Substitutions in a nanobody against a Sphingomonas STAS/SEC14 domain-containing protein

The target is a STAS/SEC14 domain-containing protein from Sphingomonas: MYSITTEPARKLVRLKLMGMLSREQVAALYHEEHLAIRAMHCRPGDHLCIVDLTECPLQLQDVANAFQLGIKSDAKAKRLAMFTGQALGRMQARRIARERDEVMIFERREEAEAWLFADEARSAA

The starting binder is a nanobody, numbered sequentially rather than by an antibody scheme: QVQLVESGGGSVQAGGSLRLSCAASGNIRRIKAYGWFRQAPGKEREGVAALLVWNGKTYYADSVKGRFTVSLDNAKNTVYLQMNSLKPEDTALYYCAALRGAATSGLLDPEEYDYWGQGTQVTVSA

Backbone model:
């Protein structure tokens, strides 16, 4: 299962993954994410993304492969943060997203948000 | 493509100091972390120090805490390792590494890093 919400004022996509996903759910996730990004009228590299993996166990290899394929066609975020307290979950996420230079993976939501919104903090200063 | 060129290695007596430099060039804008690693003969490569670029946070192996300092000069795209109070067990080939791909908090793990320099030898005599 997954959920997608947006905050258009921040050009932000919030994604949460929960439980074991199927290949069909991964395909649906990327399609829904694409529509959400388009609805915010973002250009490639404009949007921010945060992915909550705290309820996402290790996925089977065929599902991990489906994520890797989806990343190739996905709109590149300005920054994409993922977080989970599970070390093995962070290792799998890194392997899936290894070549994506907009991605960072954290233990805690607070660290992820600090990095993700660093430009806002810099401008407010 | 990212190129890393180390310099500053050499021989020094125990208790001495050395400063290693690593000049980064190429597609370096999105580098997330720099790391210093070392490998002694017959041993596995180990993390020594790392720096996370976006917030300047630094990480050190327990064996070098308080003696070594990593820093970044953004204007020169150069990473430094200041090594003080050197010991014979610090003798190794030292490598600079850069992480450009997806990053985690495991910044002293050599498997996290994408680009590597050729290394510079540090020899500490008793």
């Amino acid at each position: 299962m997954y959920s997608i919400t947006t905050e258009p004022a921040r050009k932000l996509v919030r994604l949460k993954l929960m439980g074991m996903l199927s290949r069909e759910q991964v395909a649906a996730l990327y399609h829904e994410e694409h529509l959400a990004i388009r609805a915010m009228h973002c250009r490639p590299g404009d949007h921010l993304c945060i992915v909550d993996l705290t309820e996402c166990p290790l996925q089977l290899q065929d599902v991990a492969n489906a994520f890797q394929l989806g990343i190739k066609s996905d709109a590149k975020a300005k920054r994409l943060a993922m977080f989970t307290g599970q070390a093995l979950g962070r290792m799998q996420a890194r392997r899936i997203a290894r070549e994506r230079d907009e991605v960072m993976i954290f233990e805690r939501r607070e660290e992820a948000e600090a990095w993700l919104f660093a430009d806002e903090a810099r401008s407010a200063a | 493509q990212v190129q890393l060129v180390e310099s500053g290695g050499g021989s020094v007596q125990a208790g001495g100091s050395l400063r290693l430099s690593c000049a980064a060039s190429g597609n370096i804008r999105r580098i997330k972390a720099y790391g210093w690693f070392r490998q002694a003969p017959g041993k596995e490569r180990e993390g020594v120090a790392a720096l996370l670029v976006w917030n300047g946070k630094t990480y050190y192996a327990d064996s070098v805490k308080g003696r070594f300092t990593v820093s970044l000069d953004n204007a020169k795209n150069t990473v430094y390792l200041q090594m003080n109070s050197l010991k014979p067990e610090d003798t190794a080939l030292y490598y600079c590494a850069a992480l450009r791909g997806a990053a985690t908090s495991g910044l002293l793990d050599p498997e996290e890093y994408d680009y590597w320099g050729q290394g510079t030898q540090v020899t500490v005599s008793a």

All structures here are predicted, and every change in binding is a computational estimate rather than a measurement.

After L52M, in CDR2, the binder is predicted to gain affinity over the starting design. Leu52 only grazes the target's Met104, whereas Met52 packs against it. The longer, more flexible side chain probably reaches a hydrophobic surface that branched leucine cannot cover. This mutant becomes the working design.

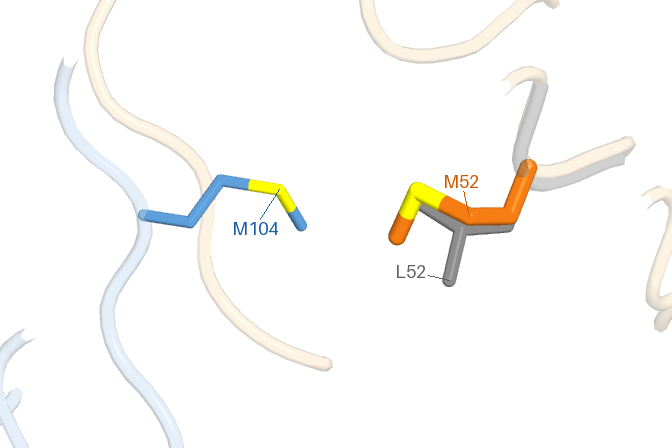
L52M beside the target's Met104, with the old side chain in gray, the new one in orange and the target in blue. The close-ups each come from a single predicted structure, whose polar contacts are dashed; the description keeps to bonds found in a majority of the models.

Under L99V, in CDR3, predicted affinity for the target goes up. Leu99 brushes the target's Arg94, while the shorter Val99 has no lasting contact with the target, so the contacts do not explain the gain. The working design now carries L52M and L99V.

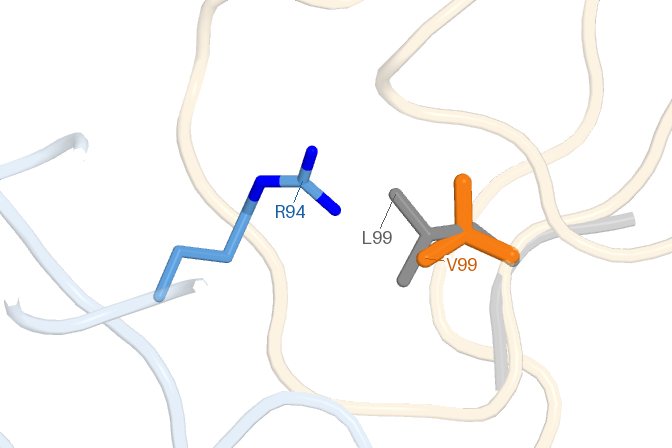
L99V with the target's Arg94.

G101S, in CDR3, leaves the nanobody a weaker binder in the model. Gly101 lies lightly against the target's Arg98, Arg100, Asp101 and Val103. Serine adds a hydrogen bond to the target's Arg94 and packs against Arg98, but the binder's Ala102 loses its backbone hydrogen bond with Arg98, and its Lys32 stops packing against the target's Asp101. Glycine may permit a close fit or a backbone shape that even a small side chain disturbs. The working design keeps Gly101.

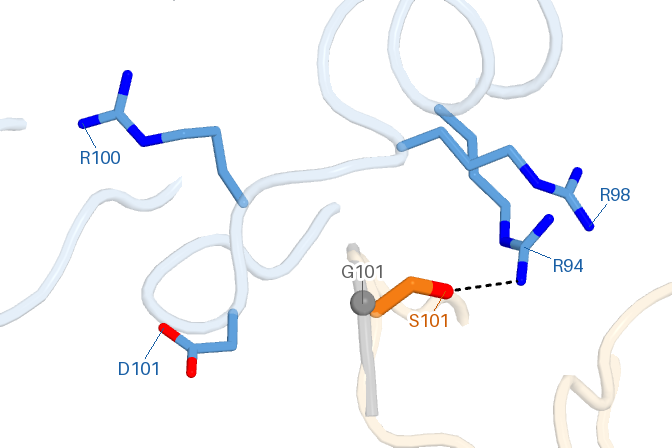
G101S with the target's Arg94, Arg98, Arg100 and Asp101.

After G101D, the binder is expected to show a large loss in affinity relative to the working design. Aspartate makes only the faint contacts that glycine did. The same Ala102 and Lys32 contacts disappear as with serine, and the binder's Trp54 comes away from the target's Ala118. A negative charge might seem suited to the nearby target arginines, but no salt bridge forms to offset the apparent disturbance of the loop.

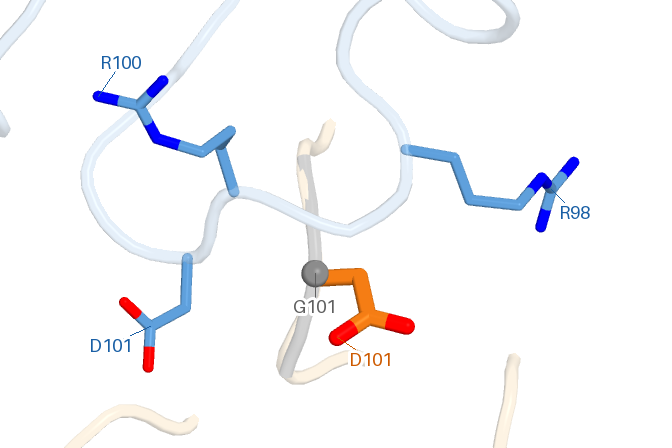
G101D with the target's Arg98, Arg100 and Asp101.

Under R100K, in CDR3, computed affinity holds steady. The binder's Arg100 forms a salt bridge with the target's Asp101, and lysine preserves it, while the binder's Arg30 picks up packing against the target's Glu102. The positive charge seems to matter more than the group that carries it. With no advantage from the substitution, the working design retains arginine.

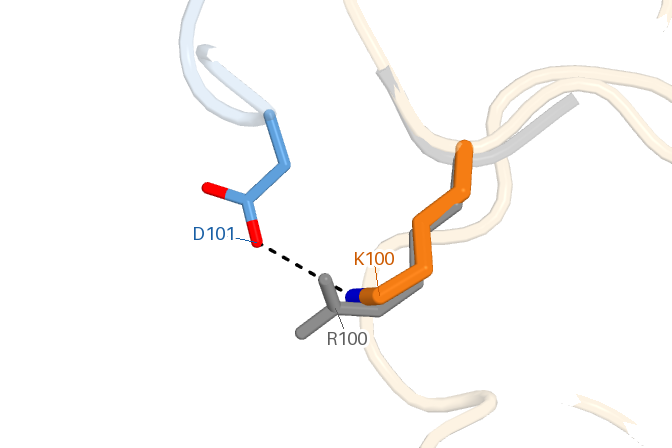
R100K with the target's Asp101.

D114F, in CDR3, makes for a weaker predicted binder. Asp114 is in marginal contact with the target's Arg98. Phenylalanine rests more fully against that arginine, but the binder's Lys32 loses its packing with the target's Asp101. One reading is that a negative charge serves better than an aromatic ring beside this arginine-rich part of the target.

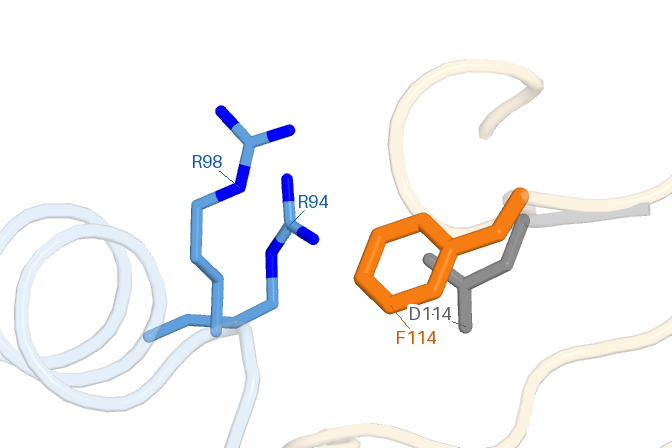
D114F with the target's Arg94 and Arg98.

After D114P, the modelled binder loses affinity relative to the working design. Proline gives up the light contact with the target's Arg98 and finds no replacement. The binder's Lys32 again loses its packing, and its Ala103 loses a backbone hydrogen bond with the target's Val103. Both substitutions at this position remove the charge, which may be their shared cost, and proline may also constrain the loop. Asp114 stays.

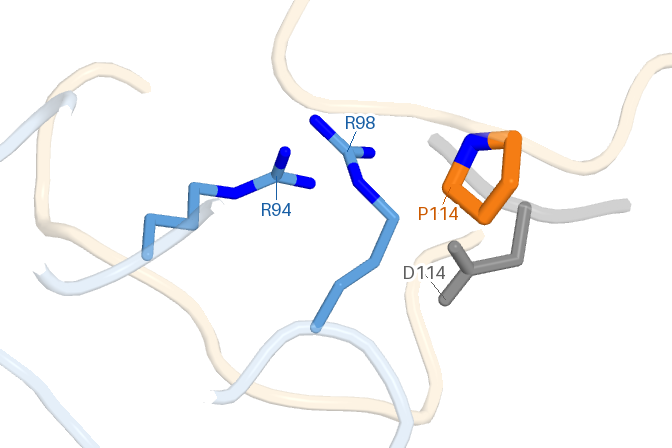
D114P with the target's Arg94 and Arg98.

Under A102V, in CDR3, predicted affinity falls steeply. Ala102 nestles against the target's Ala97, Arg98 and Val103, and its backbone hydrogen-bonds to those of the target's Arg98 and Arg100. In the mutant the binder shifts position, and Val102 merely skims the target's Met104 and Ile105. Three further binder contacts go: Lys32 with the target's Asp101, Ala103 with its Val103, and Thr104 with its Arg94. The site appears too tight for a branched side chain.

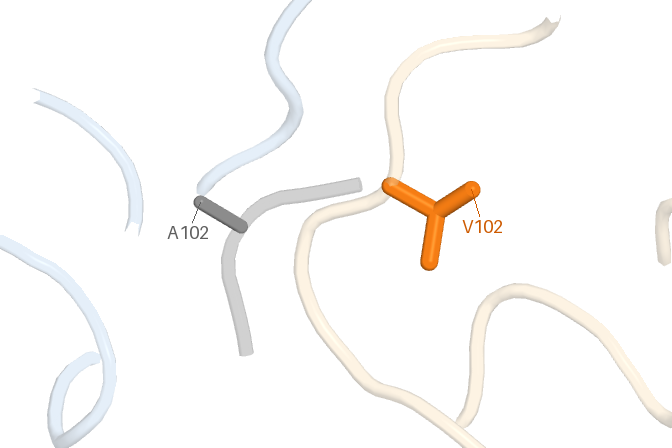
A102V, with the old binder superimposed on the new pose.

W54L, in CDR2, leaves a much weaker binder by prediction. Trp54 spans the target's Met104, on a strand, and Ala114, Trp115 and Ala118, in and just beyond a helix. Leucine keeps the last two and reaches the target's Arg79, but lets go of Met104 and Ala114. New packing by the binder's Met52 against the target's Phe106 and Trp115, and by its Lys32 against the target's Glu102, does not compensate. The broad indole ring probably covers this hydrophobic patch in a way leucine cannot.

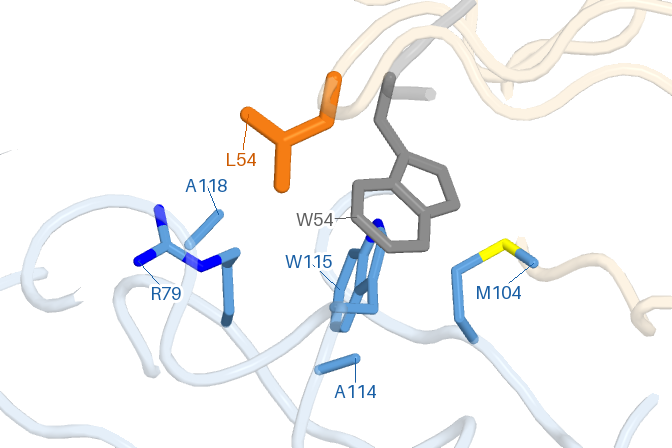
W54L with the target's Arg79, Met104, Ala114, Trp115 and Ala118.

After G101M, computed affinity drops far below that of the working design. Where glycine made only glancing contacts, methionine packs against the target's Arg94, Ala97, Val103 and Ile105, and its backbone hydrogen-bonds to Arg94. The binder's Ala102 leaves the target's Ala97 and loses its backbone bond with Arg98, pairing with Ile105 instead. The binder's Thr104 also pairs with the Ile105 backbone and meets the target's Phe106, while its Lys32 loses packing with the target's Asp101. Methionine seems to push Ala102 out of its site, and the many new contacts do not repay that rearrangement.

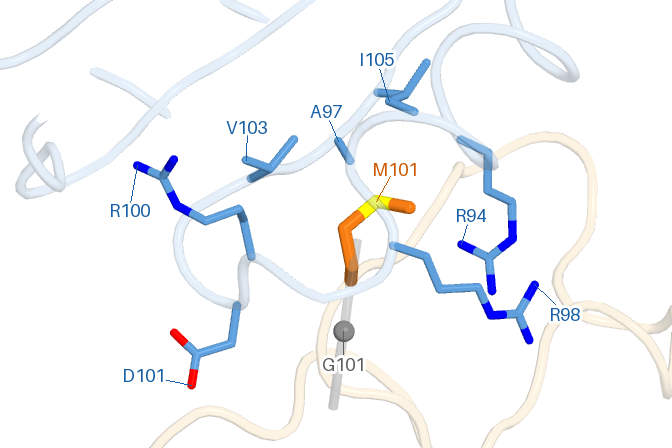
G101M with target residues including Arg94, Ala97, Val103 and Ile105.

Under G101F, modelled affinity goes down sharply. The ring presses against the target's Ala97, Arg98 and Arg100, more contact than glycine offered. However, the binder's Ala102 loses its backbone hydrogen bonds to both arginines, and the Lys32 packing goes as well. Every replacement of Gly101, whether polar, charged or hydrophobic, breaks the bond between Ala102 and the target's Arg98, which suggests that glycine's job is to let its neighbour sit properly.

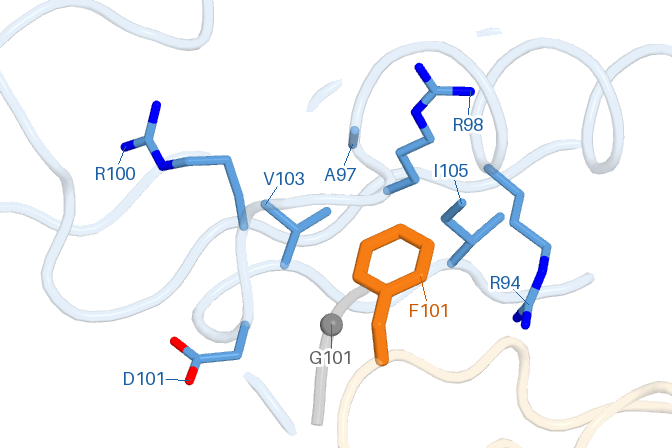
G101F with target residues including Ala97, Arg98 and Arg100.

S105T, in CDR3, leaves the nanobody a stronger predicted binder. Ser105 just reaches the target's Ile105, whereas Thr105 packs against Phe106 on the same target strand. Threonine keeps the hydroxyl and adds a methyl group, which plausibly gives the aromatic ring a small nonpolar partner. S105T joins L52M and L99V in the working design.

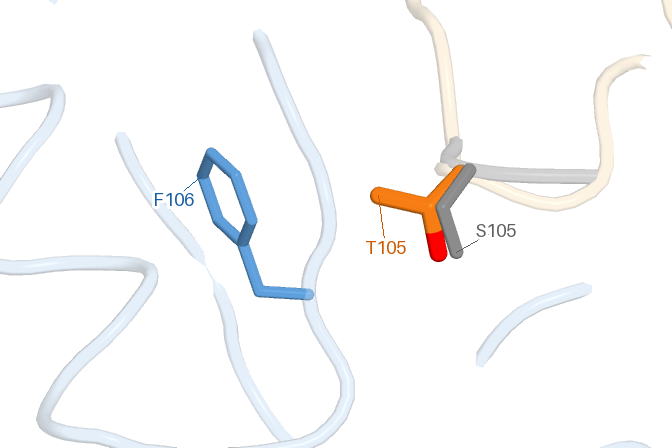
S105T with the target's Phe106.

After I28T, in CDR1, the binder is expected to roughly match the working design in affinity. Neither isoleucine nor threonine holds a contact with the target, consistent with a change in polarity mattering little here. The substitution is not carried forward.

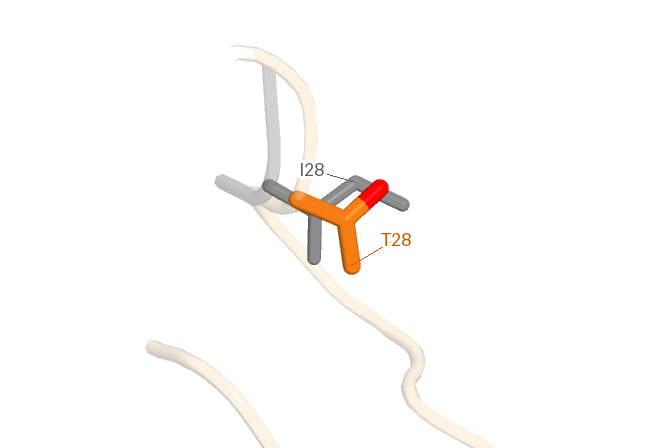
I28T in the binder.

Under A102F, predicted affinity drops a long way. Ala102 fits against the target's Ala97, Arg98 and Val103, with its backbone hydrogen-bonded to the target's Arg94, Arg98 and Arg100. The phenylalanine mutant cannot be placed reliably on the target, so its contacts are unknown. Together with the valine result, this suggests there is little room for more than a methyl group.

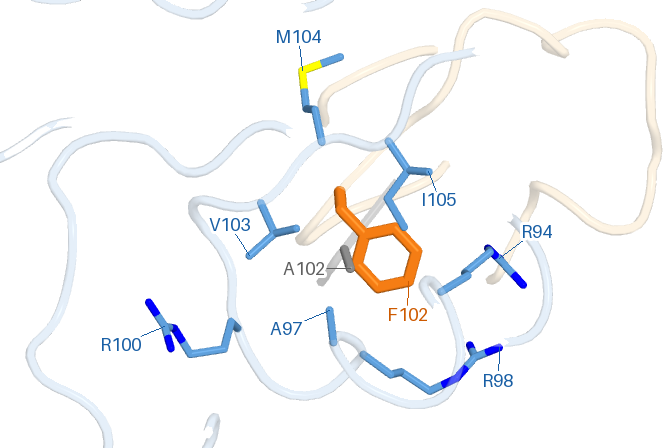
A102F with target residues including Arg94, Ala97, Arg98 and Val103.

I31W, in CDR1, yields a weaker binder in the model. Neither residue has a stable contact with the target, but the neighbours change. The binder's Arg30 loses its packing and salt bridge with the target's Asp101, while its Lys32 gains a hydrogen bond to the backbone of the target's Val103. The bulky ring may reshape CDR1 at the expense of that charge pair. The working design keeps Ile31.

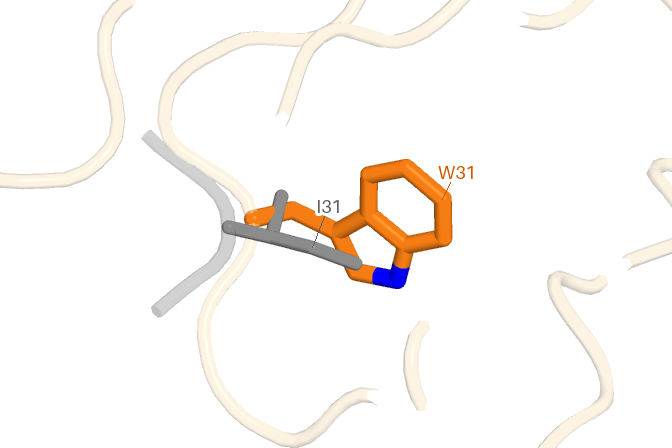
I31W in the binder.

The best design combines L52M, L99V and S105T. It is predicted to bind far better than the starting nanobody, and its interface is modelled with confidence. Its sequence is: QVQLVESGGGSVQAGGSLRLSCAASGNIRRIKAYGWFRQAPGKEREGVAALMVWNGKTYYADSVKGRFTVSLDNAKNTVYLQMNSLKPEDTALYYCAAVRGAATTGLLDPEEYDYWGQGTQVTVSA

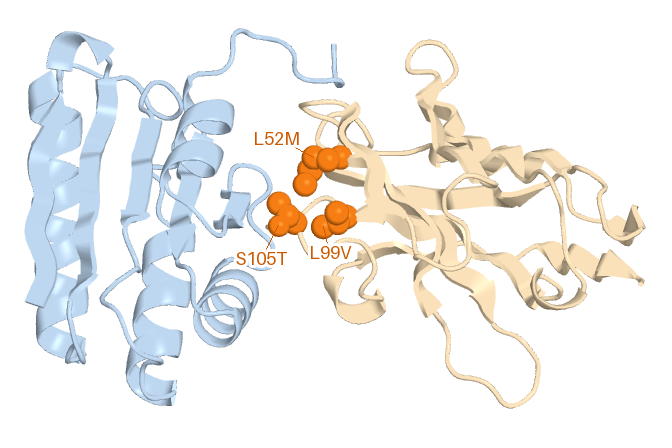
The final complex, with the target in pale blue, the binder in pale orange and the side chains from L52M, L99V and S105T as orange spheres.

For this target, the predictions favor a CDR3 that can lie close against the target's backbone. The binder's Ala102 hydrogen-bonds to the target loop at Arg98 and Arg100, its Ala103 pairs with the target strand at Val103 and Ile105, and its Thr104 packs against the target's Arg94 and Ile105. This stretch does best with glycine at binder position 101 and alanine at 102.

On the hydrophobic surface alongside, the predictions favor a broad aromatic ring at binder position 54, methionine at 52 to reach the target's Met104, and threonine at 105 to meet its Phe106. Valine is preferred to leucine at binder position 99, for reasons the contacts leave open. Complementary charges complete the interface. The binder's Arg30 and Arg100 pair with the target's Asp101, with lysine serving about as well at 100, and its Lys32 bonds to the backbone of that aspartate. The binder's Glu112 and Asp114 form salt bridges with the target's Arg94 in the final model.

The predictions argue against adding bulk at binder positions 101 and 102, trading Trp54 for leucine, replacing Asp114 with a nonpolar residue, or placing tryptophan at 31. They favor modest added packing that leaves the backbone hydrogen bonds and charge pairs intact.